The surface our binder covered was mostly greasy: two helical stretches with a loop residue beside them, leucines at the centre and a few charged side chains around the rim. It belongs to an HPr family phosphocarrier protein from Candidatus Avisuccinivibrio stercorigallinarum, and the sequence shown may be one domain of it. HPr proteins pass phosphate groups along during bacterial sugar uptake. The binder was a nanobody, a single antibody domain that usually meets its target through three loops, CDR1, CDR2 and CDR3. Everything that follows, structures and rankings alike, was computed; nothing was measured at the bench.

Target: MQEFTFELSDPRGIHARPAGILSKFLSRFACDITIGAAEDDQVNAKHLLELMQLPLRQGDTLLMQFSGRDEVEAAEQTERFLSEHF
Starting nanobody: QVQLQESGGGLVQAGGSLRLSCAASGSDTDFNAQGWYRQAPGKLRELVAAIYDDGETAYADSVKGRFTISRDNAKNTVYLQMNSLKAEDTAVYYCNAVRLEEDDVDQYWGQGTQVTVSS

Folding the sequences together gives this model.
Amino acid sequence: MQEFTFELSDPRGIHARPAGILSKFLSRFACDITIGAAEDDQVNAKHLLELMQLPLRQGDTLLMQFSGRDEVEAAEQTERFLSEHF
Amino acid sequence: QVQLQESGGGLVQAGGSLRLSCAASGSDTDFNAQGWYRQAPGKLRELVAAIYDDGETAYADSVKGRFTISRDNAKNTVYLQMNSLKAEDTAVYYCNAVRLEEDDVDQYWGQGTQVTVSS
């Protein structure tokens, strides 16, 4: 399993457009990918509506977890993607 | 253009059941996600149930085991079967549909249908 944390800089949280871009990007990977404020508060990161429901605000830290055969590549590419888009 | 029309709301006693329908009409009704949200007076709108284009579903913790979302693709209709209703389920229920575009997200909302659960 791979994981990392990321500080959200957008004051609107993960709203429709960023959520759509992120869910589409993550859907290219075979591994299971989850996202949330804490380890016990994770949703499927490939699921747009659940992404938008996360109660995240600017400055909040989110935890992403990757589990599957492509977990290392997925985590590396996703961390880079988040830094470029969020 | 896409239009979403909810139906099936109403007044029901606690413990009862209702089935909400959300019919989609218009061009290009291939959605990536569809869901039901609800908003009670003085509260924020919350996601209740979601169904995705791969058939996976998700539910708010407060409704798990009592509500079921389903889709009839032939009718372009999404349903929310609500069982074992409680007073706290009283809200306006909105259906939502989302289509992913290349650089954007198209989001469509219904007008809402009132569900009132009397004790």

Residues are numbered sequentially along each chain. On the target, one helical stretch offered Ala16, Arg17, Gly20, Ile21 and Lys24. The other offered Leu48, Leu49, Glu50, Met52 and Gln53, with His47 in the loop just before it. In the starting model, the nanobody's CDR1 and CDR2 lay mainly over the second group and its CDR3 reached the first. Each trial below is compared with the best design so far, the parent.

## Trial 1: positions 52 and 103

The first trial carried two substitutions, tyrosine 52 to alanine in CDR2 and aspartate 103 to tyrosine in CDR3. It ranked far worse than the parent, which stayed in place. Tyr52 had lain against target His47 and Leu49, with its side chain hydrogen-bonded to Glu50 and to the backbone of Leu49 and Glu50. Asp103 had used its own backbone to hydrogen-bond target Arg17. The model could not place either replacement reliably. Alanine has neither ring nor hydroxyl, which may have mattered, but the pair cannot be separated here.

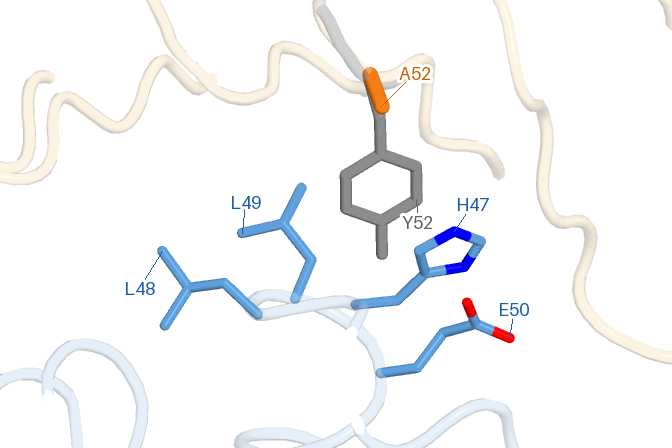
Tyrosine 52 to alanine, laid onto the earlier design's pose, with the old side chain in gray, the new one in orange and target His47, Leu48, Leu49 and Glu50 in blue. Dashes in these pictures mark polar contacts in a single prediction; some don't hold up in repeat predictions, and the text doesn't count them.

## Trial 2: positions 56 and 100

Next came glutamate 56 to aspartate in CDR2 and leucine 100 to valine in CDR3. Together they made a better predicted binder, and this design became the parent. Asp56 kept both the hydrogen bond and the packing that Glu56 had made with target His47. Leu100 had sat against Gly20; Val100 touched Gly20 and Lys24. Nearby, Ala33 also reached Leu48, and Val105 reached Arg17. Perhaps the smaller side chains fitted more closely, though the gain belongs to the pair.

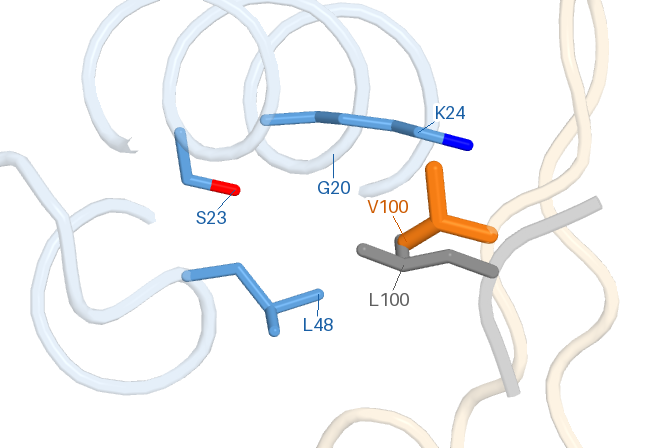
Leucine 100 to valine, near target Gly20, Ser23, Lys24 and Leu48.

## Trial 3: positions 52 and 103

Here tyrosine 52 became phenylalanine and aspartate 103 became leucine. The double change was predicted to weaken binding by a large margin, so the parent held. Phe52 still lay on target His47, Leu48 and Leu49, but every hydrogen bond from Tyr52 had gone. Leu103 kept the backbone hydrogen bond to Arg17 and added contact with Ile21. The missing hydroxyl at 52 is a reasonable suspect, still unproven while two positions had moved.

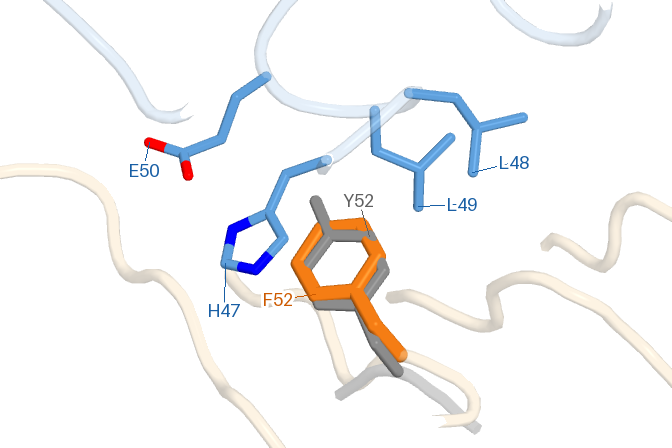
Tyrosine 52 to phenylalanine, facing target His47, Leu48, Leu49 and Glu50.

## Trial 4: position 101

A single CDR3 substitution followed, glutamate 101 to arginine. It ranked about level with the parent and was not carried forward. The change swapped a negative charge for a positive one, yet both side chains only grazed target Lys24. Such slight contact probably explains why the swap counted for so little.

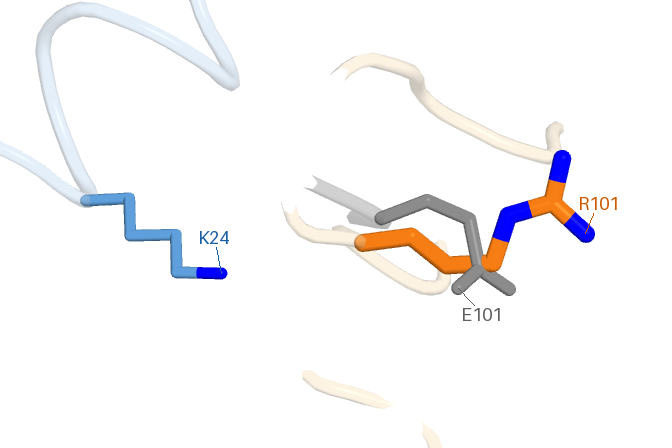
Glutamate 101 to arginine, beside target Lys24.

## Trial 5: positions 34, 50, 100 and 104

This trial combined glutamine 34 to methionine in CDR1, alanine 50 to methionine in CDR2, and valine 100 to threonine and aspartate 104 to glutamine in CDR3. The set was a far poorer predicted binder, and the parent stayed. Before the change, Ala50 had nestled against target Leu49 and Val100 against Gly20 and Lys24, while Gln34 and Asp104 made only marginal contact with Leu49 and Arg17. None of the four new side chains could be placed with confidence. Methionine is much bulkier than alanine, which may have crowded position 50, but no single change can be blamed.

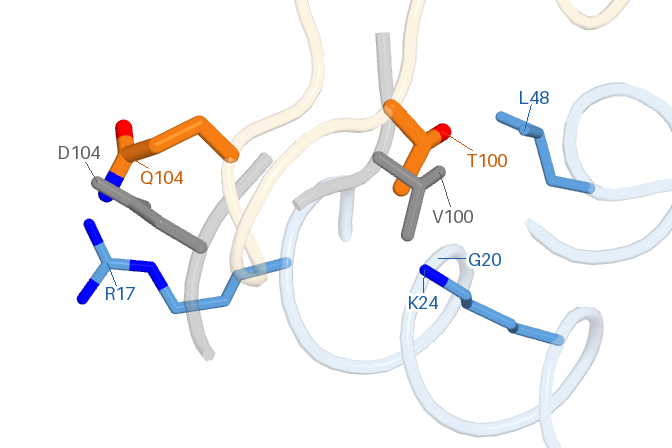
Valine 100 to threonine and aspartate 104 to glutamine, near target Arg17, Gly20, Lys24 and Leu48.

## Trial 6: position 58

Alanine 58 to serine, in CDR2, left the predicted ranking essentially unchanged, and the parent remained. Ala58 had rested against target Glu50; Ser58 formed a hydrogen bond to the same residue. Serine is nearly as small as alanine but polar, so one modest contact may simply have replaced another.

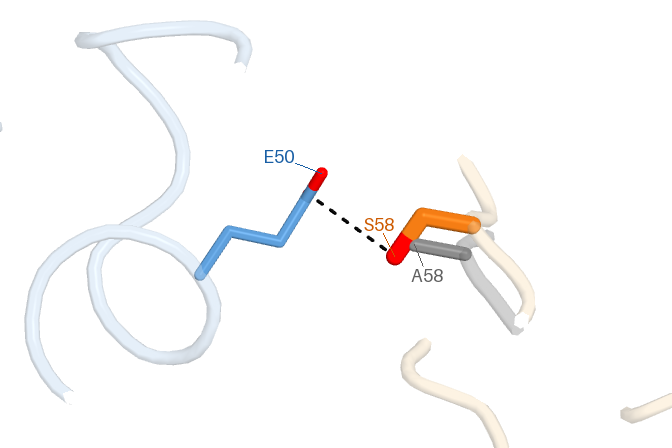
Alanine 58 to serine, beside target Glu50.

## Trial 7: position 107

In CDR3, glutamine 107 to glutamate also ranked about the same as the parent, which was kept. Both side chains brushed target Ala16 and Met52 and did no more. With no firm contact at stake, the added negative charge probably had little to act on.

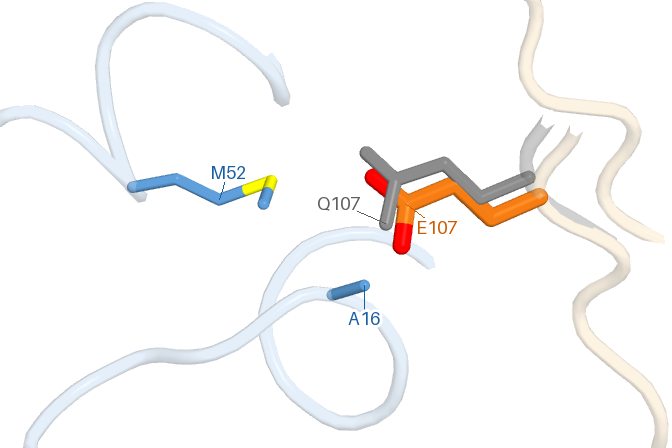
Glutamine 107 to glutamate, near target Ala16 and Met52.

## Trial 8: positions 50, 52, 103 and 104

Four substitutions arrived together: alanine 50 to glycine and tyrosine 52 to tryptophan in CDR2, with aspartate 103 to glycine and aspartate 104 to threonine in CDR3. The combination ranked far worse, leaving the parent untouched. It disturbed Ala50 on target Leu49, Tyr52 with its packing and hydrogen bonds, and the backbone bond from 103 to Arg17. No replacement had a dependable position in the model. Tryptophan keeps an aromatic surface but lacks tyrosine's hydroxyl, a possible contributor among several.

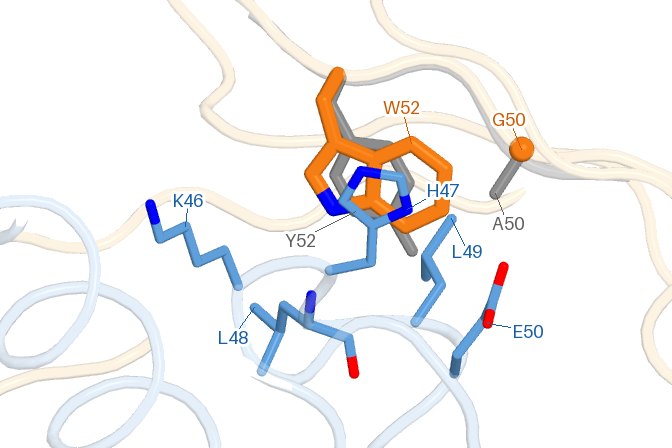
Tyrosine 52 to tryptophan and alanine 50 to glycine, near target Lys46, His47, Leu48, Leu49 and Glu50.

## Trial 9: position 52

Now tyrosine 52 to phenylalanine stood alone. It was predicted to weaken binding greatly, and the parent survived again. Phe52 still covered target His47 and Leu49, but contact with Leu48 and all the hydrogen bonds to Leu49 and Glu50 were lost. Since phenylalanine is tyrosine without the hydroxyl, the result suggests that this one polar group mattered a great deal, and that the ring alone was not enough.

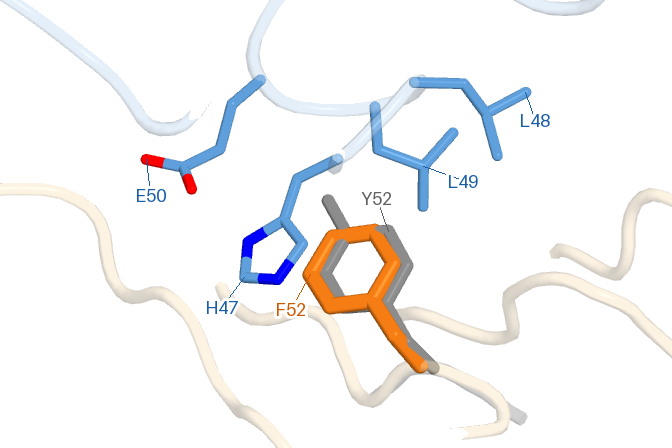
Tyrosine 52 to phenylalanine as a lone change, facing target His47, Leu48, Leu49 and Glu50.

## Trial 10: position 52

The same position then went from tyrosine 52 to serine. Again the variant was a far poorer predicted binder than the parent. Serine has a hydroxyl but no ring, and the model offered no reliable placement for it against the target. Read beside the phenylalanine result, this suggests that the site needed tyrosine's aromatic bulk and its hydroxyl together.

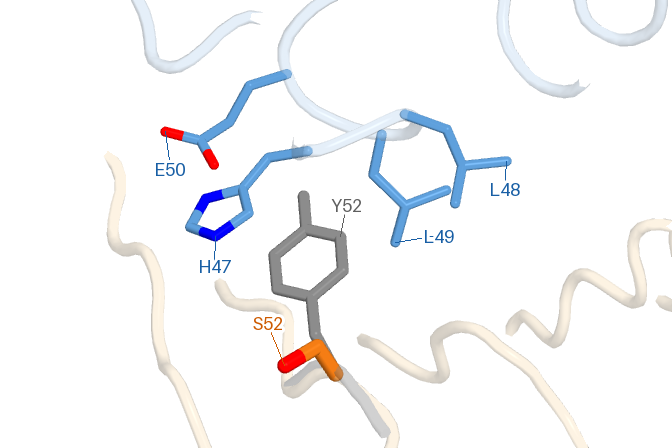
Tyrosine 52 to serine, laid onto the earlier design's pose, near target His47, Leu48, Leu49 and Glu50.

## Trial 11: position 105

Valine 105 to arginine, in CDR3, ranked worse than the parent and was dropped. Val105 had lain against target Ala16 and Arg17, whereas Arg105 held no lasting contact with the target. A long, charged side chain was probably a poor stand-in for a compact greasy one.

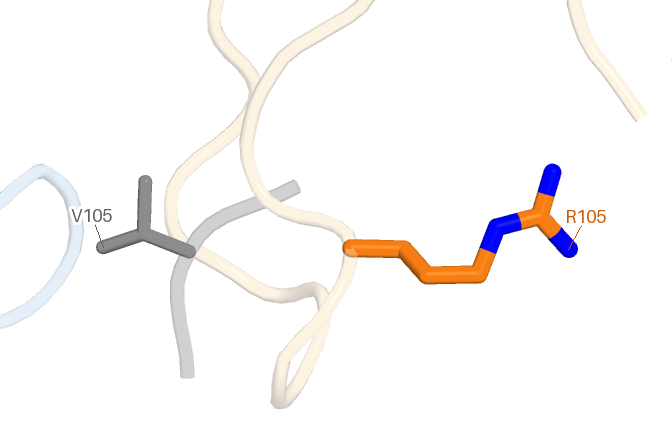
Valine 105 to arginine, with the old binder laid onto the new pose and no target residue close enough to be drawn.

## Trial 12: positions 58 and 96

Two leucines came in together, alanine 58 to leucine in CDR2 and asparagine 96 to leucine in CDR3. The pair was predicted to weaken binding, and the parent stayed. Leu58 still rested on target Glu50, and Leu96, like Asn96, only skimmed Leu49. The losses were next door: Ala33 left Leu48, Ala50 left Leu49, and Tyr52 lost its hydrogen bond to the Glu50 side chain. Added bulk may have shifted these neighbours, though which leucine did so is unknown.

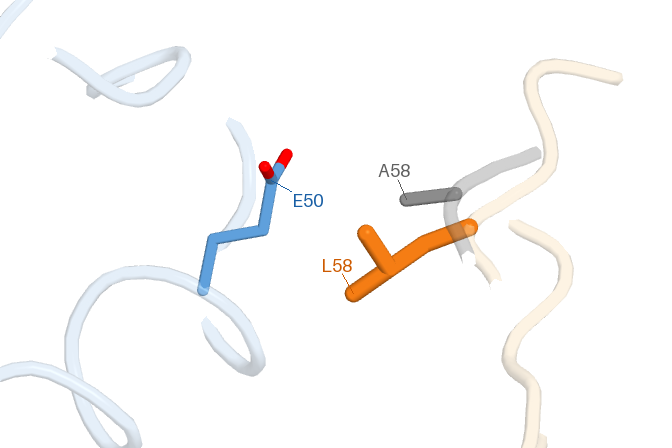
Alanine 58 to leucine, beside target Glu50.

## Trial 13: position 105

Valine 105 to tyrosine also ranked worse than the parent. Tyr105 touched the same target residues as Val105, Ala16 and Arg17, so the contacts do not account for the drop. Arginine and tyrosine are both much larger than valine, and size may be what they had in common.

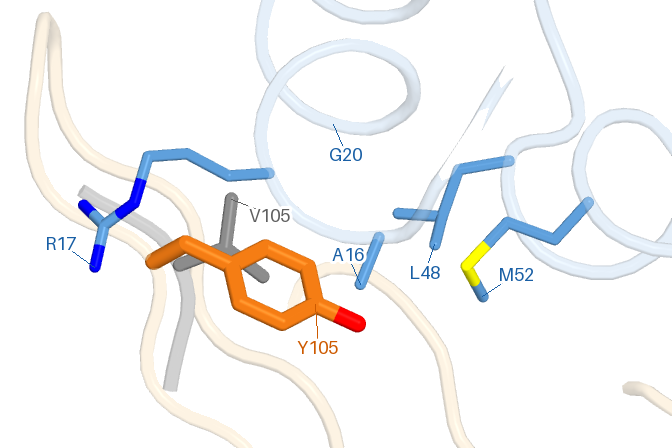
Valine 105 to tyrosine, near target Ala16, Arg17, Gly20, Leu48 and Met52.

## Trial 14: positions 52 and 103

Tyrosine 52 to phenylalanine returned, this time with aspartate 103 to glutamate. The variant ranked far below the parent. Phe52 kept its packing on target His47, Leu48 and Leu49 without the hydrogen bonds, while Glu103 preserved the backbone bond to Arg17. The phenylalanine change had been just as damaging alone, so the lost hydroxyl probably explains much of this, and glutamate 103 remains unjudged.

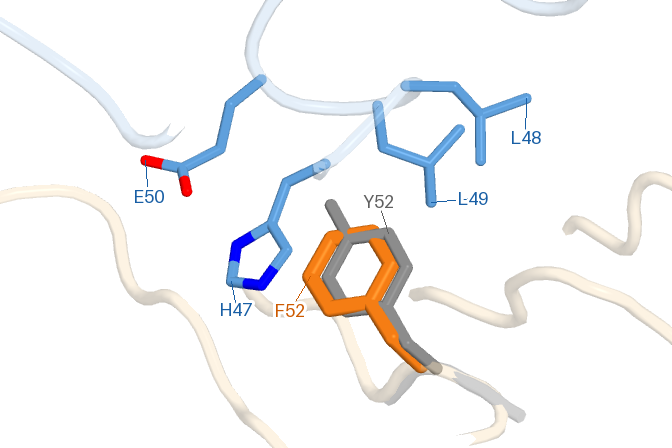
Tyrosine 52 to phenylalanine, made alongside a change at 103, near target His47, Leu48, Leu49 and Glu50.

## Trial 15: position 54

Aspartate 54 to asparagine, in CDR2, was predicted to strengthen binding, and it became the new parent. Neither side chain made steady contact with the target. The substitution removed a negative charge at nearly constant size, but the contacts do not show why that helped.

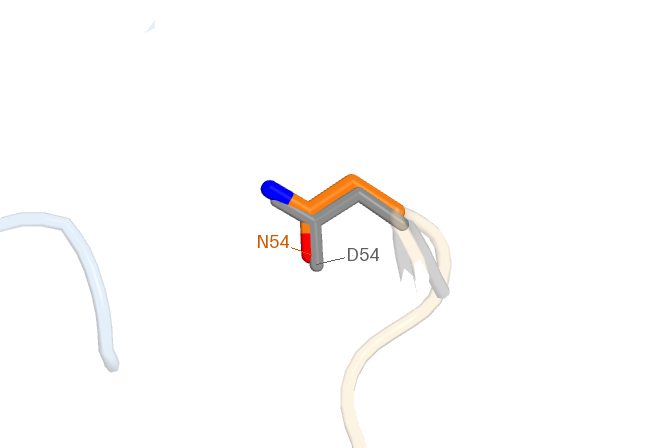
Aspartate 54 to asparagine, with no target residue close enough to be drawn.

## Trial 16: position 104

Aspartate 104 to methionine, in CDR3, ranked about even with the parent, which was retained. In this parent Asp104 formed a salt bridge with target Arg17; Met104 had no steady contact. Framework residue Leu47 did gain packing on Glu50, which may have offset the loss. The salt bridge, at any rate, seemed to add little overall.

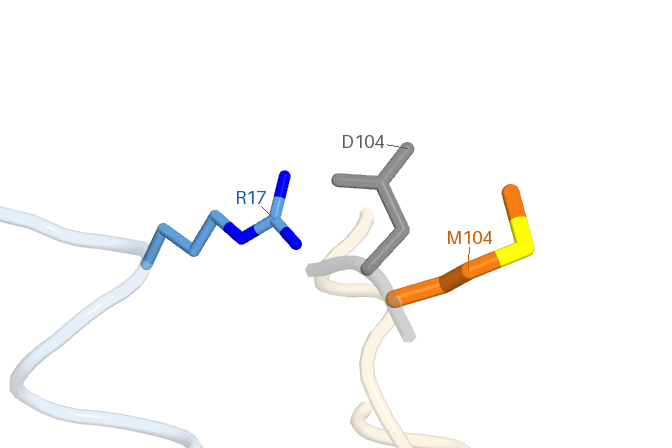
Aspartate 104 to methionine, beside target Arg17.

## Trial 17: positions 28, 58, 101 and 106

This trial joined aspartate 28 to isoleucine in CDR1, alanine 58 to glycine in CDR2, and glutamate 101 to arginine and aspartate 106 to threonine in CDR3. The set made a better predicted binder and became the parent. Gly58 had only faint contact with target Glu50, and the other three new residues had none that lasted. Elsewhere, Leu47 settled on Glu50 and Gln107 on Ala16. Three negative charges had gone, which may have helped, but the credit cannot be divided. Arginine 101 alone had made no difference in an earlier parent.

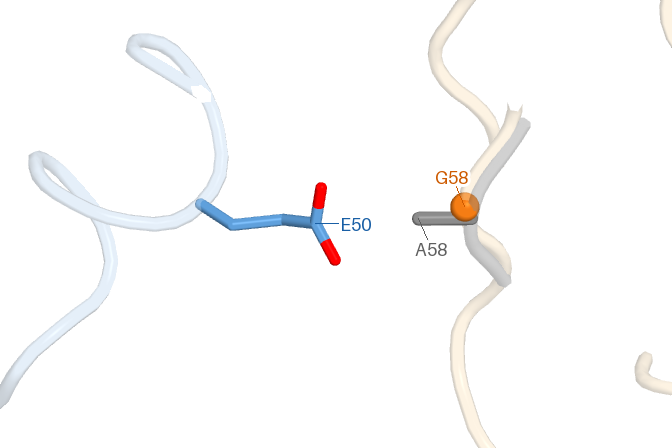
Alanine 58 to glycine, beside target Glu50.

## Trial 18: positions 33, 35, 56 and 102

Four more changes came as a group: alanine 33 to serine and glycine 35 to glutamine in CDR1, aspartate 56 to glutamate in CDR2, and glutamate 102 to leucine in CDR3. The result ranked far worse, and the parent held. Glu56 still bonded to and packed against target His47, and Leu102 grazed Ile21 as Glu102 had. Gln35 moved onto Leu49, but Ser33 had only weak contact with Leu48, Tyr52 left Leu49, and Leu47 lost both Glu50 and its backbone bond to Gln53. Glutamine is far larger than glycine and may have pushed neighbours aside; the group hides which change did the harm.

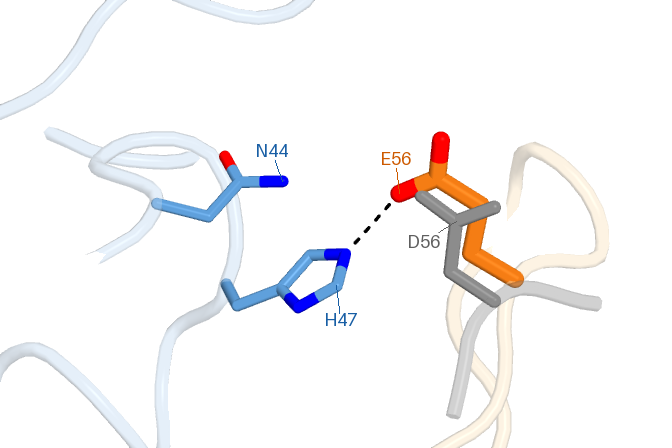
Aspartate 56 to glutamate, near target Asn44 and His47.

## Trial 19: position 56

Aspartate 56 to isoleucine was tested alone and was predicted to weaken binding by a large margin. Ile56 still packed against target His47 but could not hydrogen-bond to it, and the backbone bond from Leu47 to Gln53 disappeared too. A greasy side chain could not replace the polar contact, which probably mattered here.

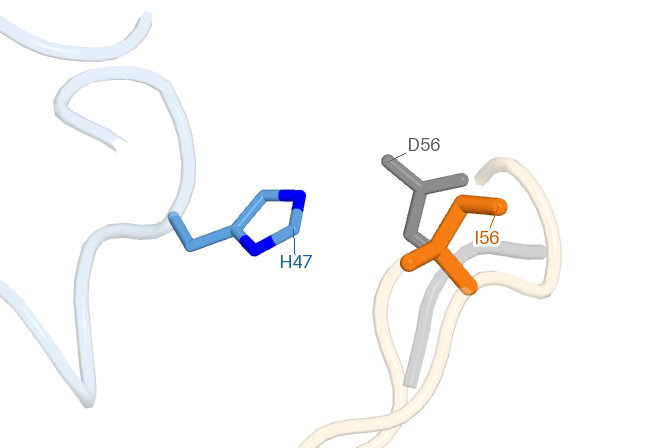
Aspartate 56 to isoleucine, beside target His47.

## The final design

The parent from trial 17 therefore finished as the overall best, and it ranked far better than the starting nanobody. Its modelled interface carries only moderate confidence.

Final nanobody: QVQLQESGGGLVQAGGSLRLSCAASGSITDFNAQGWYRQAPGKLRELVAAIYDNGDTGYADSVKGRFTISRDNAKNTVYLQMNSLKAEDTAVYYCNAVRVREDDVTQYWGQGTQVTVSS

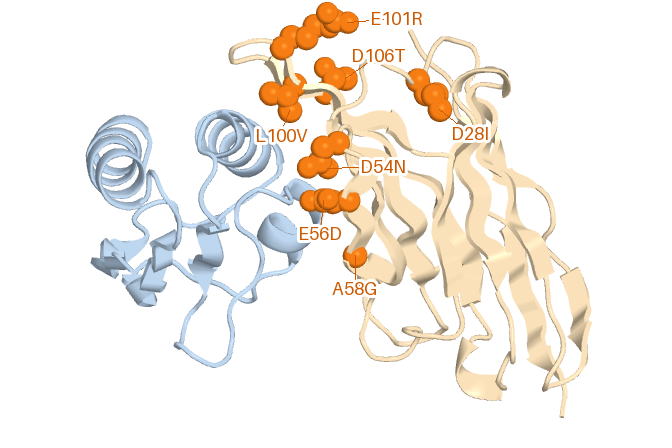
The whole final complex, with the target in pale blue, the binder in pale orange and the side chains that differ from the start as orange spheres.

## What this target wants from a binder

The predictions favor a tyrosine at binder position 52 above all. Its ring covers His47 and Leu49 while its hydroxyl serves the hydrogen bonds around Glu50, and neither phenylalanine nor serine could do both jobs. At 56 they favor an acidic residue that can hydrogen-bond His47. Aspartate served well and isoleucine did not, while glutamate was only ever compared within groups.

At 105 they favor compact, greasy valine over arginine or tyrosine. Valine at 100 suits the ground around Gly20, though its benefit was never isolated. Small alanines at 33 and 50 fit against the leucines, but they too were changed only in groups. At 58, alanine and serine were equivalent, glycine appeared in a successful set and leucine in a poor one, so staying small looks prudent.

The backbone bond from 103 to Arg17 recurs throughout, yet the best side chain there is unsettled. Positions 101, 104 and 107 tolerated the single changes tried. Removing negative charge away from the direct contacts, as at 54, may help, for reasons the contacts leave open. What the predictions warn against is losing the polar groups at 52 and 56, or forcing bulk into 105.